User: The target is the archaeal universal stress protein UspA.

Target sequence: MYQDILFPTDGSEGTDQLAAHVGSLAEQYDATVHVVSVLDTRNRFEGPNMGLGESVWSETERERAETVVEEATAQLPADIAVDRYVESGVPHKVILEHADRADVDLIVMGTHGRTGIDHYLLGSVAEKVVRHATAPVLTVRIG

Starting minibinder: MKRVRLRLKSGRVVEADFLAELEDGVPIARSKNASRRALIEGPNGVTVSIPTADDPDEIVVDWEIFDA

The two are predicted to dock like this:
């Protein structure tokens, strides 16, 4: 029996489309959804905020990420089992490590594909996840 | 146990364990020792990447779900 779906989310446009796919599959297969928001440590190289203490910066970003996770969860059907996570790191690495750690059966991600050649030109995070994941990946083009 | 037989653009056929089926019939599947990927392009911008043992990564042109 198919049991675990990994749903990485950053709260960007198209989260509702992804949540619809995730929710439909989770209901159909009685699966647990792992909603994960990643605090992207690569963004710490931008601008004057690099001088903030890591604990203060991380707490602020964690609160935003928790809101993202709660909002994505709210778009899933109420009768689905949901586990919620906020993790920090390089997004594709965090997603891949979580998928392996939880032995998930499916990863669902959004992409911004290019017209005409898009099976290889996913967004940077999604491309790396597809390339390296041991679980199947469902990608949905946003737009 | 259900499995999926995937026919690749090269003409090669690979098999994987069936996990799920999207509403349009596109399968989700994987192999235990996958080192490569088969790609199914579905309608409306949906793509399923299926881990397989075959080499190299290829587009799936046909599939069959069956009981093994």

Reply: All structures and binding outcomes here are predictions, untested by experiment.

User: What does Leu39Tyr do on the binder's fourth strand?

Reply: Computed binding goes up, making this the best design so far. Leucine only grazes target Val130, whereas tyrosine rests against both Val130 and Ile117, probably because its larger ring spans these hydrophobic side chains. Binder Ile28 also gains contact with target Leu25.

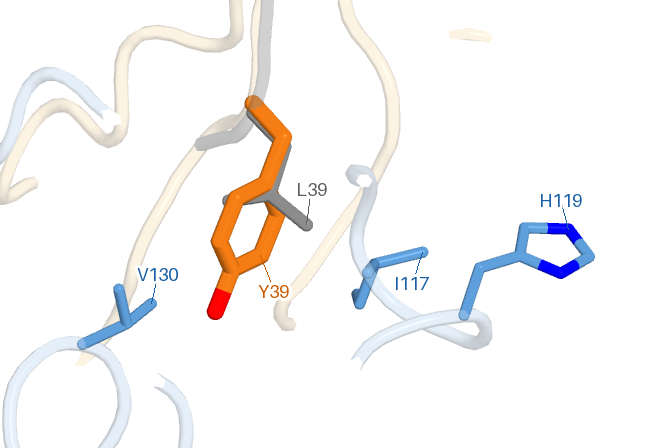
Leu39Tyr, with the old side chain gray, the new one orange, and target Ile117, His119 and Val130 blue. Only one of the repeated predictions is pictured each time, with dashes for its possible hydrogen bonds; the discussion ignores those that don't recur across predictions.

User: What about Arg30Ile with Arg37Gln, on strands three and four?

Reply: Computed binding drops sharply, so both arginines stay. Arg30 hydrogen-bonds to the target backbone at Val104 and Thr134, and Arg37 at Val130, Arg131 and Ala133. Without them, no reliable complex is predicted. Arginine's reach and multiple donors likely suit these backbone carbonyls, though the substitutions' effects cannot be separated.

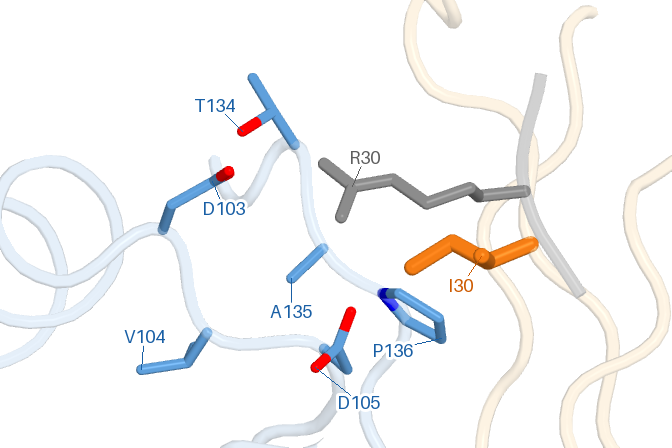
Arg30Ile overlaid on the earlier pose, near target Val104, Thr134 and Pro136.

User: And Glu41Thr on strand four?

Reply: It lowers computed binding and is discarded. Glutamate brushes the target loop at Thr115, Gly116 and Ile117, while the shorter threonine makes no lasting contact. Binder Ile28 also loses target Leu25.

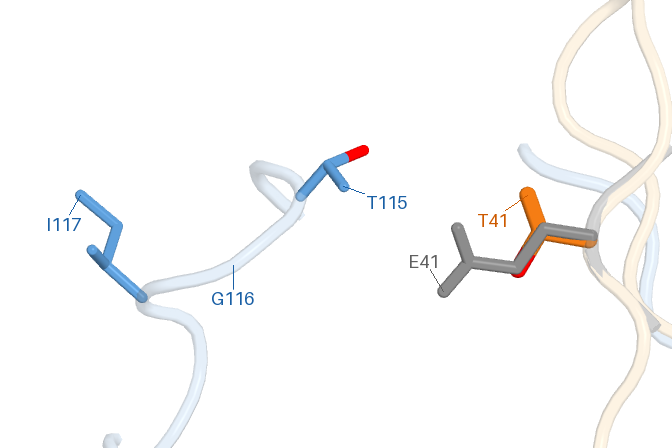
Glu41Thr beside target Thr115, Gly116 and Ile117.

User: How do Glu21Val, Ile28Trp and Ser49Ile fare together?

Reply: Computed binding falls steeply, and none is kept. Beforehand, the backbones of binder Glu21 and Ser49 hydrogen-bond to target Tyr29 and Val137 respectively, while Ile28 nestles against target Leu25, Leu106 and Pro136. Afterwards, the binder's placement is uncertain. Tryptophan may overfill that hydrophobic patch, but any of the three could be responsible.

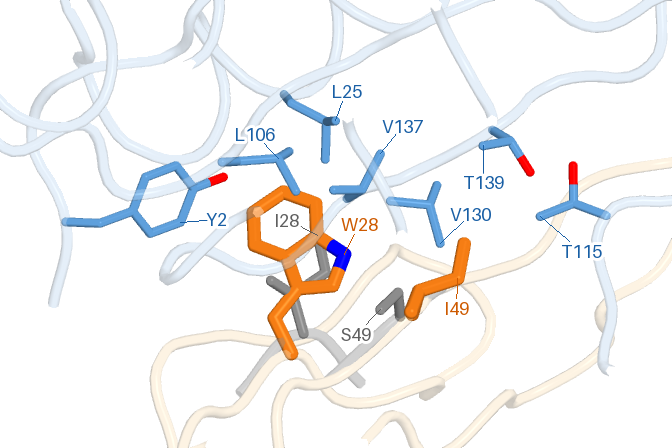
Ile28Trp and Ser49Ile, with target residues including Leu25, Leu106 and Val137.

User: What happens with Gly45Trp, in the loop before strand five?

Reply: Computed binding goes far down, so glycine remains. It makes a main-chain hydrogen bond with target Arg141, whereas the tryptophan design finds no dependable docking position. A bulky side chain may crowd the site or restrict the loop's shape.

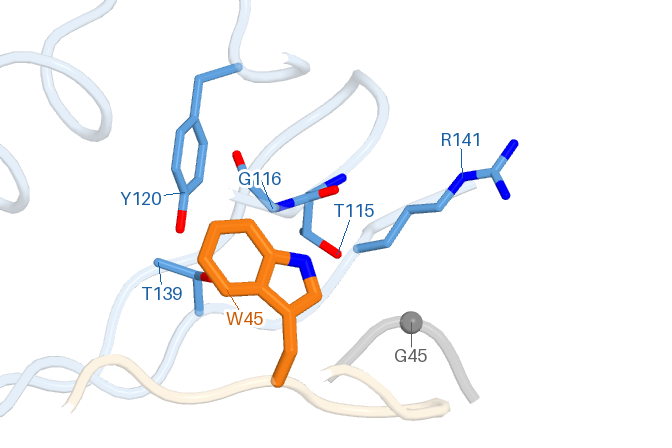
Gly45Trp superimposed on the earlier pose, near target Thr115, Thr139 and Arg141.

User: What does Ala29Val do on strand three?

Reply: It brings a large drop in computed binding and is rejected. Alanine only skims target Pro136, yet valine leaves the bound arrangement uncertain. That light contact explains little; perhaps branching disturbs the neighboring binder residues Ile28 and Arg30.

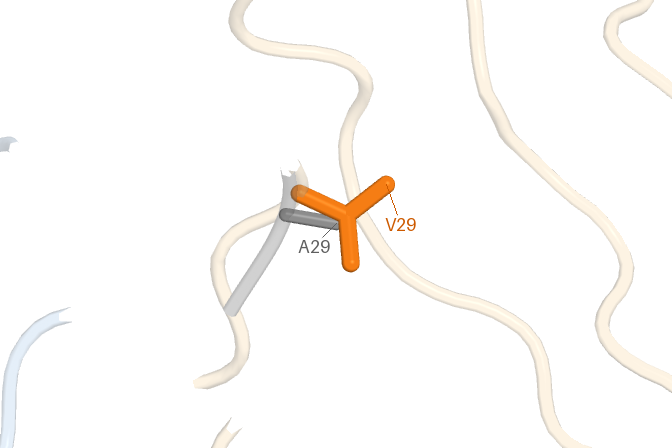
Ala29Val, with no target residue near enough to draw.

User: How about Tyr39His with Val46Ile?

Reply: Computed binding is much lower, and neither carries forward. Histidine touches target Tyr120 in place of Ile117 and Val130. On strand five, Ile46 keeps target Leu138 and adds His21, while binder Arg37 trades its backbone partner Arg131 for Ala135. Losing tyrosine's packing is a plausible cause, though this pair cannot establish it.

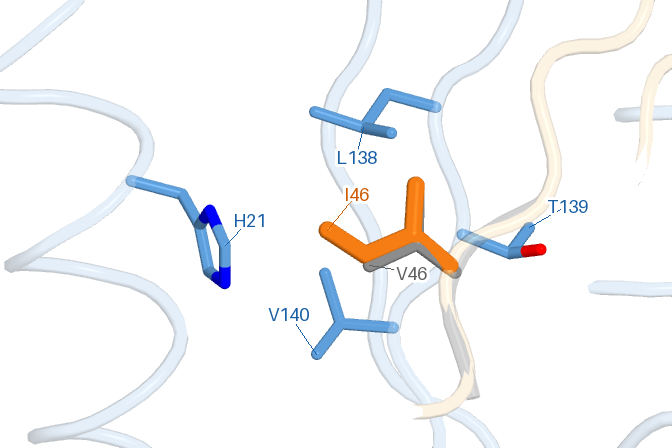
Val46Ile near target His21, Leu138 and Val140.

User: And Val46Tyr with Glu58Val?

Reply: Computed binding goes down, so the pair is dropped. Tyr46 retains target Leu138 and adds Val140, while binder loop position 58 loses its faint contact with target Ile117. The added packing does not yield an overall gain, and either substitution could be at fault.

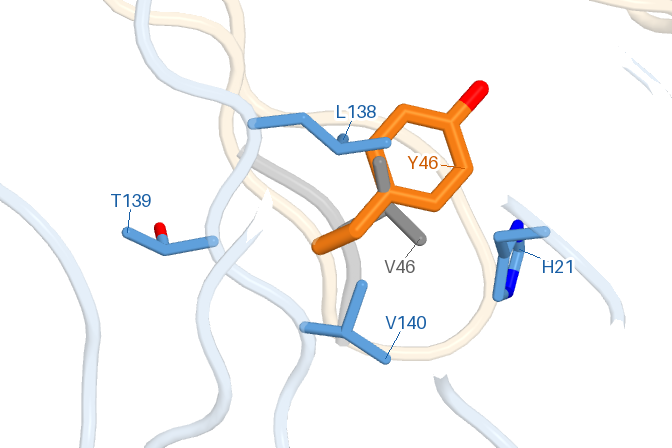
Val46Tyr near target His21, Leu138 and Val140.

User: What does Gly45Leu give?

Reply: A steep fall in computed binding, so glycine stays. As with tryptophan, no trustworthy complex emerges. Together, these designs suggest that the backbone bond to target Arg141 depends on glycine's small size or flexibility.

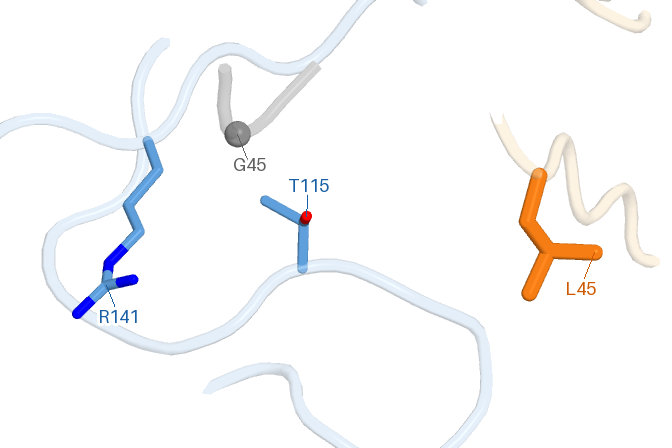
Gly45Leu overlaid on the earlier pose, beside target Thr115 and Arg141.

User: What about Leu19Ile on strand two?

Reply: Computed binding rises, and Ile19 joins Tyr39 in the best design so far. Leucine lies against target Pro136; isoleucine keeps that contact and also meets Tyr2. Branching close to the backbone tends to suit strands and may position this hydrophobic side chain more favorably.

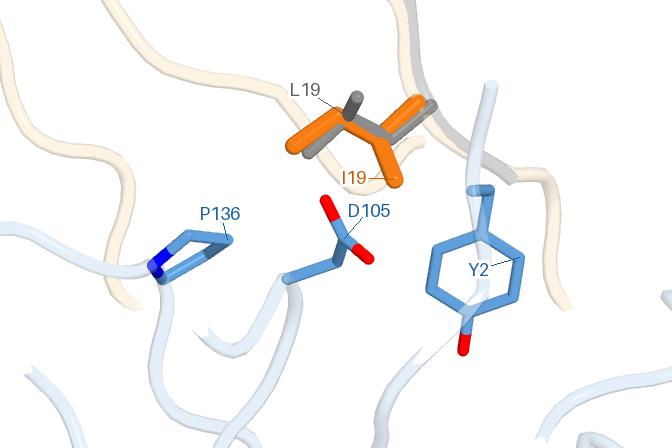
Leu19Ile with target Tyr2, Asp105 and Pro136.

User: How does Glu41Ser fare?

Reply: Computed binding declines, and glutamate is retained. Serine, like threonine, gives up the light contacts with target Thr115, Gly116 and Ile117. Both are polar but seem too short to reach that loop.

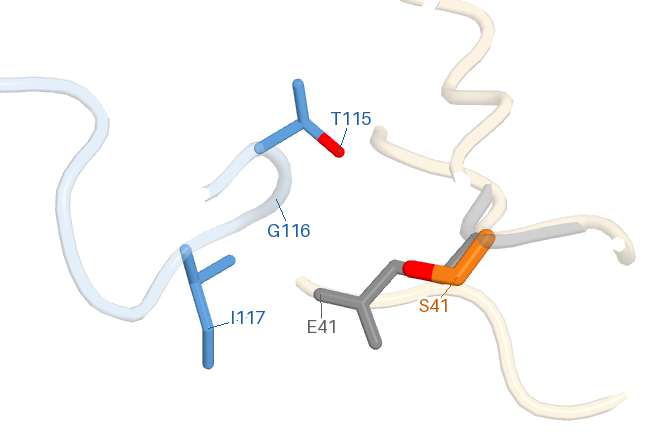
Glu41Ser beside target Thr115, Gly116 and Ile117.

User: And Arg7Thr on the first strand?

Reply: Computed binding goes up, and this becomes the best design so far. Neither residue consistently touches the target, so contacts do not explain the gain. Threonine's preference for strands might help the binder's own fold.

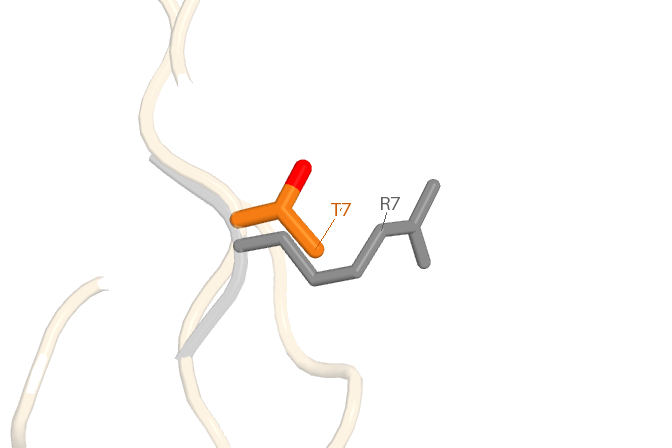
Arg7Thr, with no target residue close enough to show.

User: What does Asp67Glu do on strand six?

Reply: Computed binding is essentially unchanged, and the substitution is not adopted. The side chain lengthens but keeps its negative charge, and neither version engages the target.

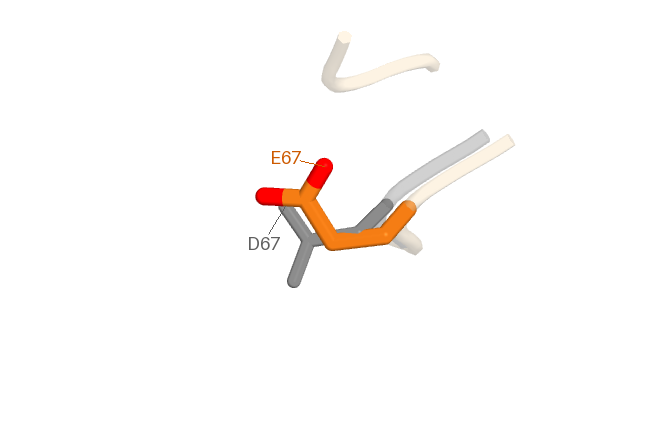
Asp67Glu, with no target residue within drawing range.

User: What about Phe18Trp, Thr52Ile and Glu58Asp together?

Reply: They raise computed binding, and all enter the best design so far. On strand two, tryptophan settles against target Tyr29, which phenylalanine only brushes. Position 52 stays out of contact, and Asp58 grazes target Ile117, which Glu58 does not steadily reach in the preceding design. Binder Arg37 loses its packing against target Val130 and Arg131. The broader aromatic ring may help, but its contribution is not isolated.

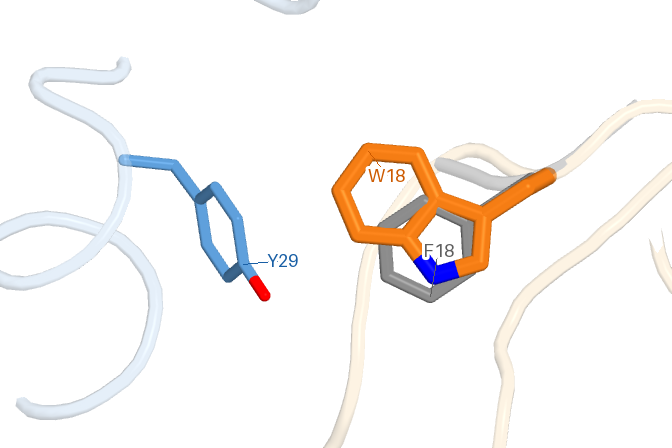
Phe18Trp beside target Tyr29.

User: What happens with Trp18Asn?

Reply: Computed binding plunges, so tryptophan stays. Replacing the ring that meets target Tyr29 with a small polar amide leaves no convincing bound arrangement. Since phenylalanine and tryptophan both support a complex, aromatic bulk probably matters here, for the interface or the binder's fold.

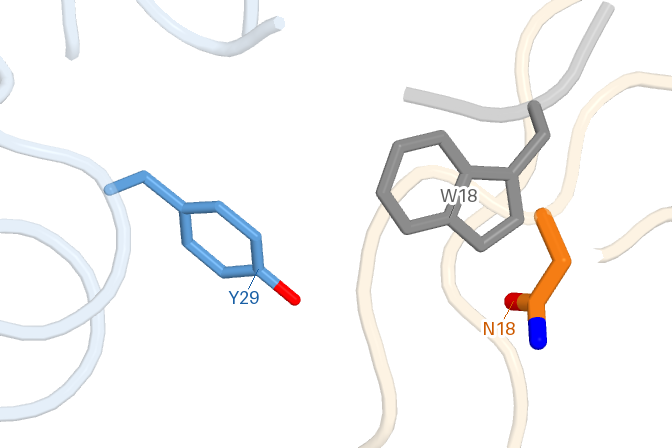
Trp18Asn beside target Tyr29.

User: And Ala53Lys with Asp67Glu?

Reply: Computed binding increases, and both join the best design so far. Neither position holds a target contact before or after, although binder Glu23 gains a hydrogen bond to target Ser24. The earlier neutral result for Asp67Glu points tentatively to the loop residue Lys53, but how it would help is unclear.

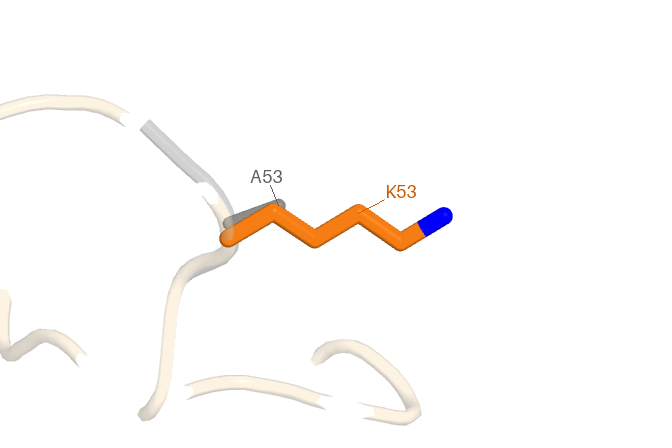
Ala53Lys, with no target residue near enough to show.

User: What does Tyr39Asp do?

Reply: Computed binding goes down, and tyrosine is kept. Its ring covers target Gly116, Ile117 and Val130, whereas aspartate holds none of them, as expected of a short, charged group facing a nonpolar patch. Binder Arg37 and Thr47 lose hydrogen bonds to target Arg131 and Thr115 respectively. Binder Ile59 also leaves target Ile117, although binder Arg30 gains contact with target Ala135.

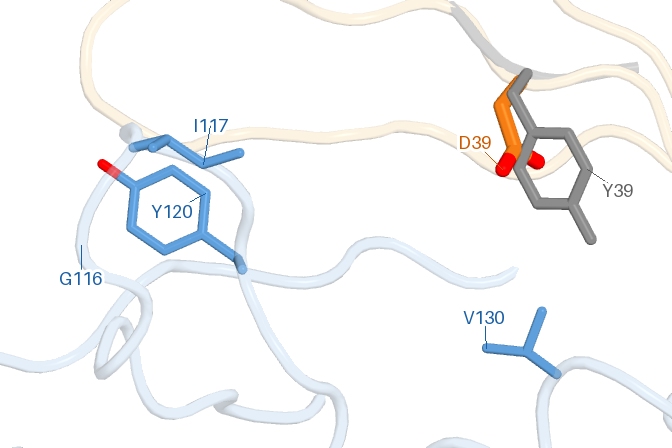
Tyr39Asp with target Gly116, Ile117, Tyr120 and Val130.

User: Which design is best overall?

Reply: The one combining Arg7Thr, Phe18Trp, Leu19Ile, Leu39Tyr, Thr52Ile, Ala53Lys, Glu58Asp and Asp67Glu. Its computed binding is far above the starting design's, and its interface is confidently predicted.

Final sequence: MKRVRLTLKSGRVVEADWIAELEDGVPIARSKNASRRAYIEGPNGVTVSIPIKDDPDDIVVDWEIFEA

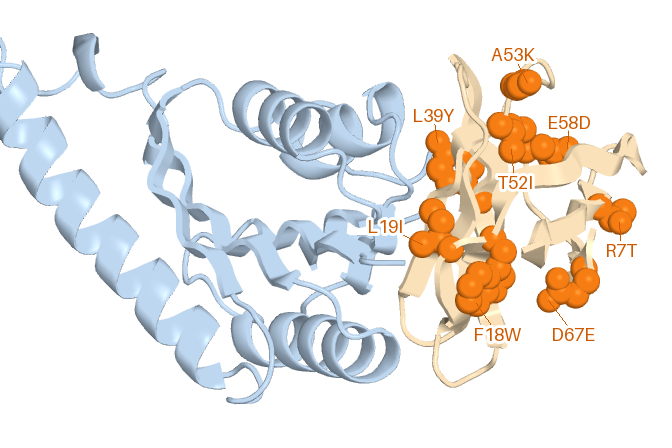
The final complex, with the target pale blue, the binder pale orange and substituted side chains as orange spheres.

User: What does this target want from a binder?

Reply: The predictions favor backbone pairing along a target strand, with binder Gly45, Thr47 and Ser49 bonding to target Arg141, Thr139 and Val137 respectively.

They also favor hydrophobic packing in two areas. In one, binder Trp18 meets target Tyr29, Ile19 meets target Pro136, Leu22 meets target Leu25 and Leu138, and Ile28 meets target Leu25, Leu106 and Pro136. In the other, binder Tyr39 covers target Gly116, Ile117 and Val130.

Long polar side chains reach the target's backbone: in the final model, binder Arg30 bonds to Val104, Arg37 to Val130, Arg131 and Ala133, and Glu41 to Ile117.

The predictions argue against bulk at binder position 45, valine at 29, small polar or charged residues at 18 and 39, shortening Glu41, and replacing Arg30 and Arg37 together.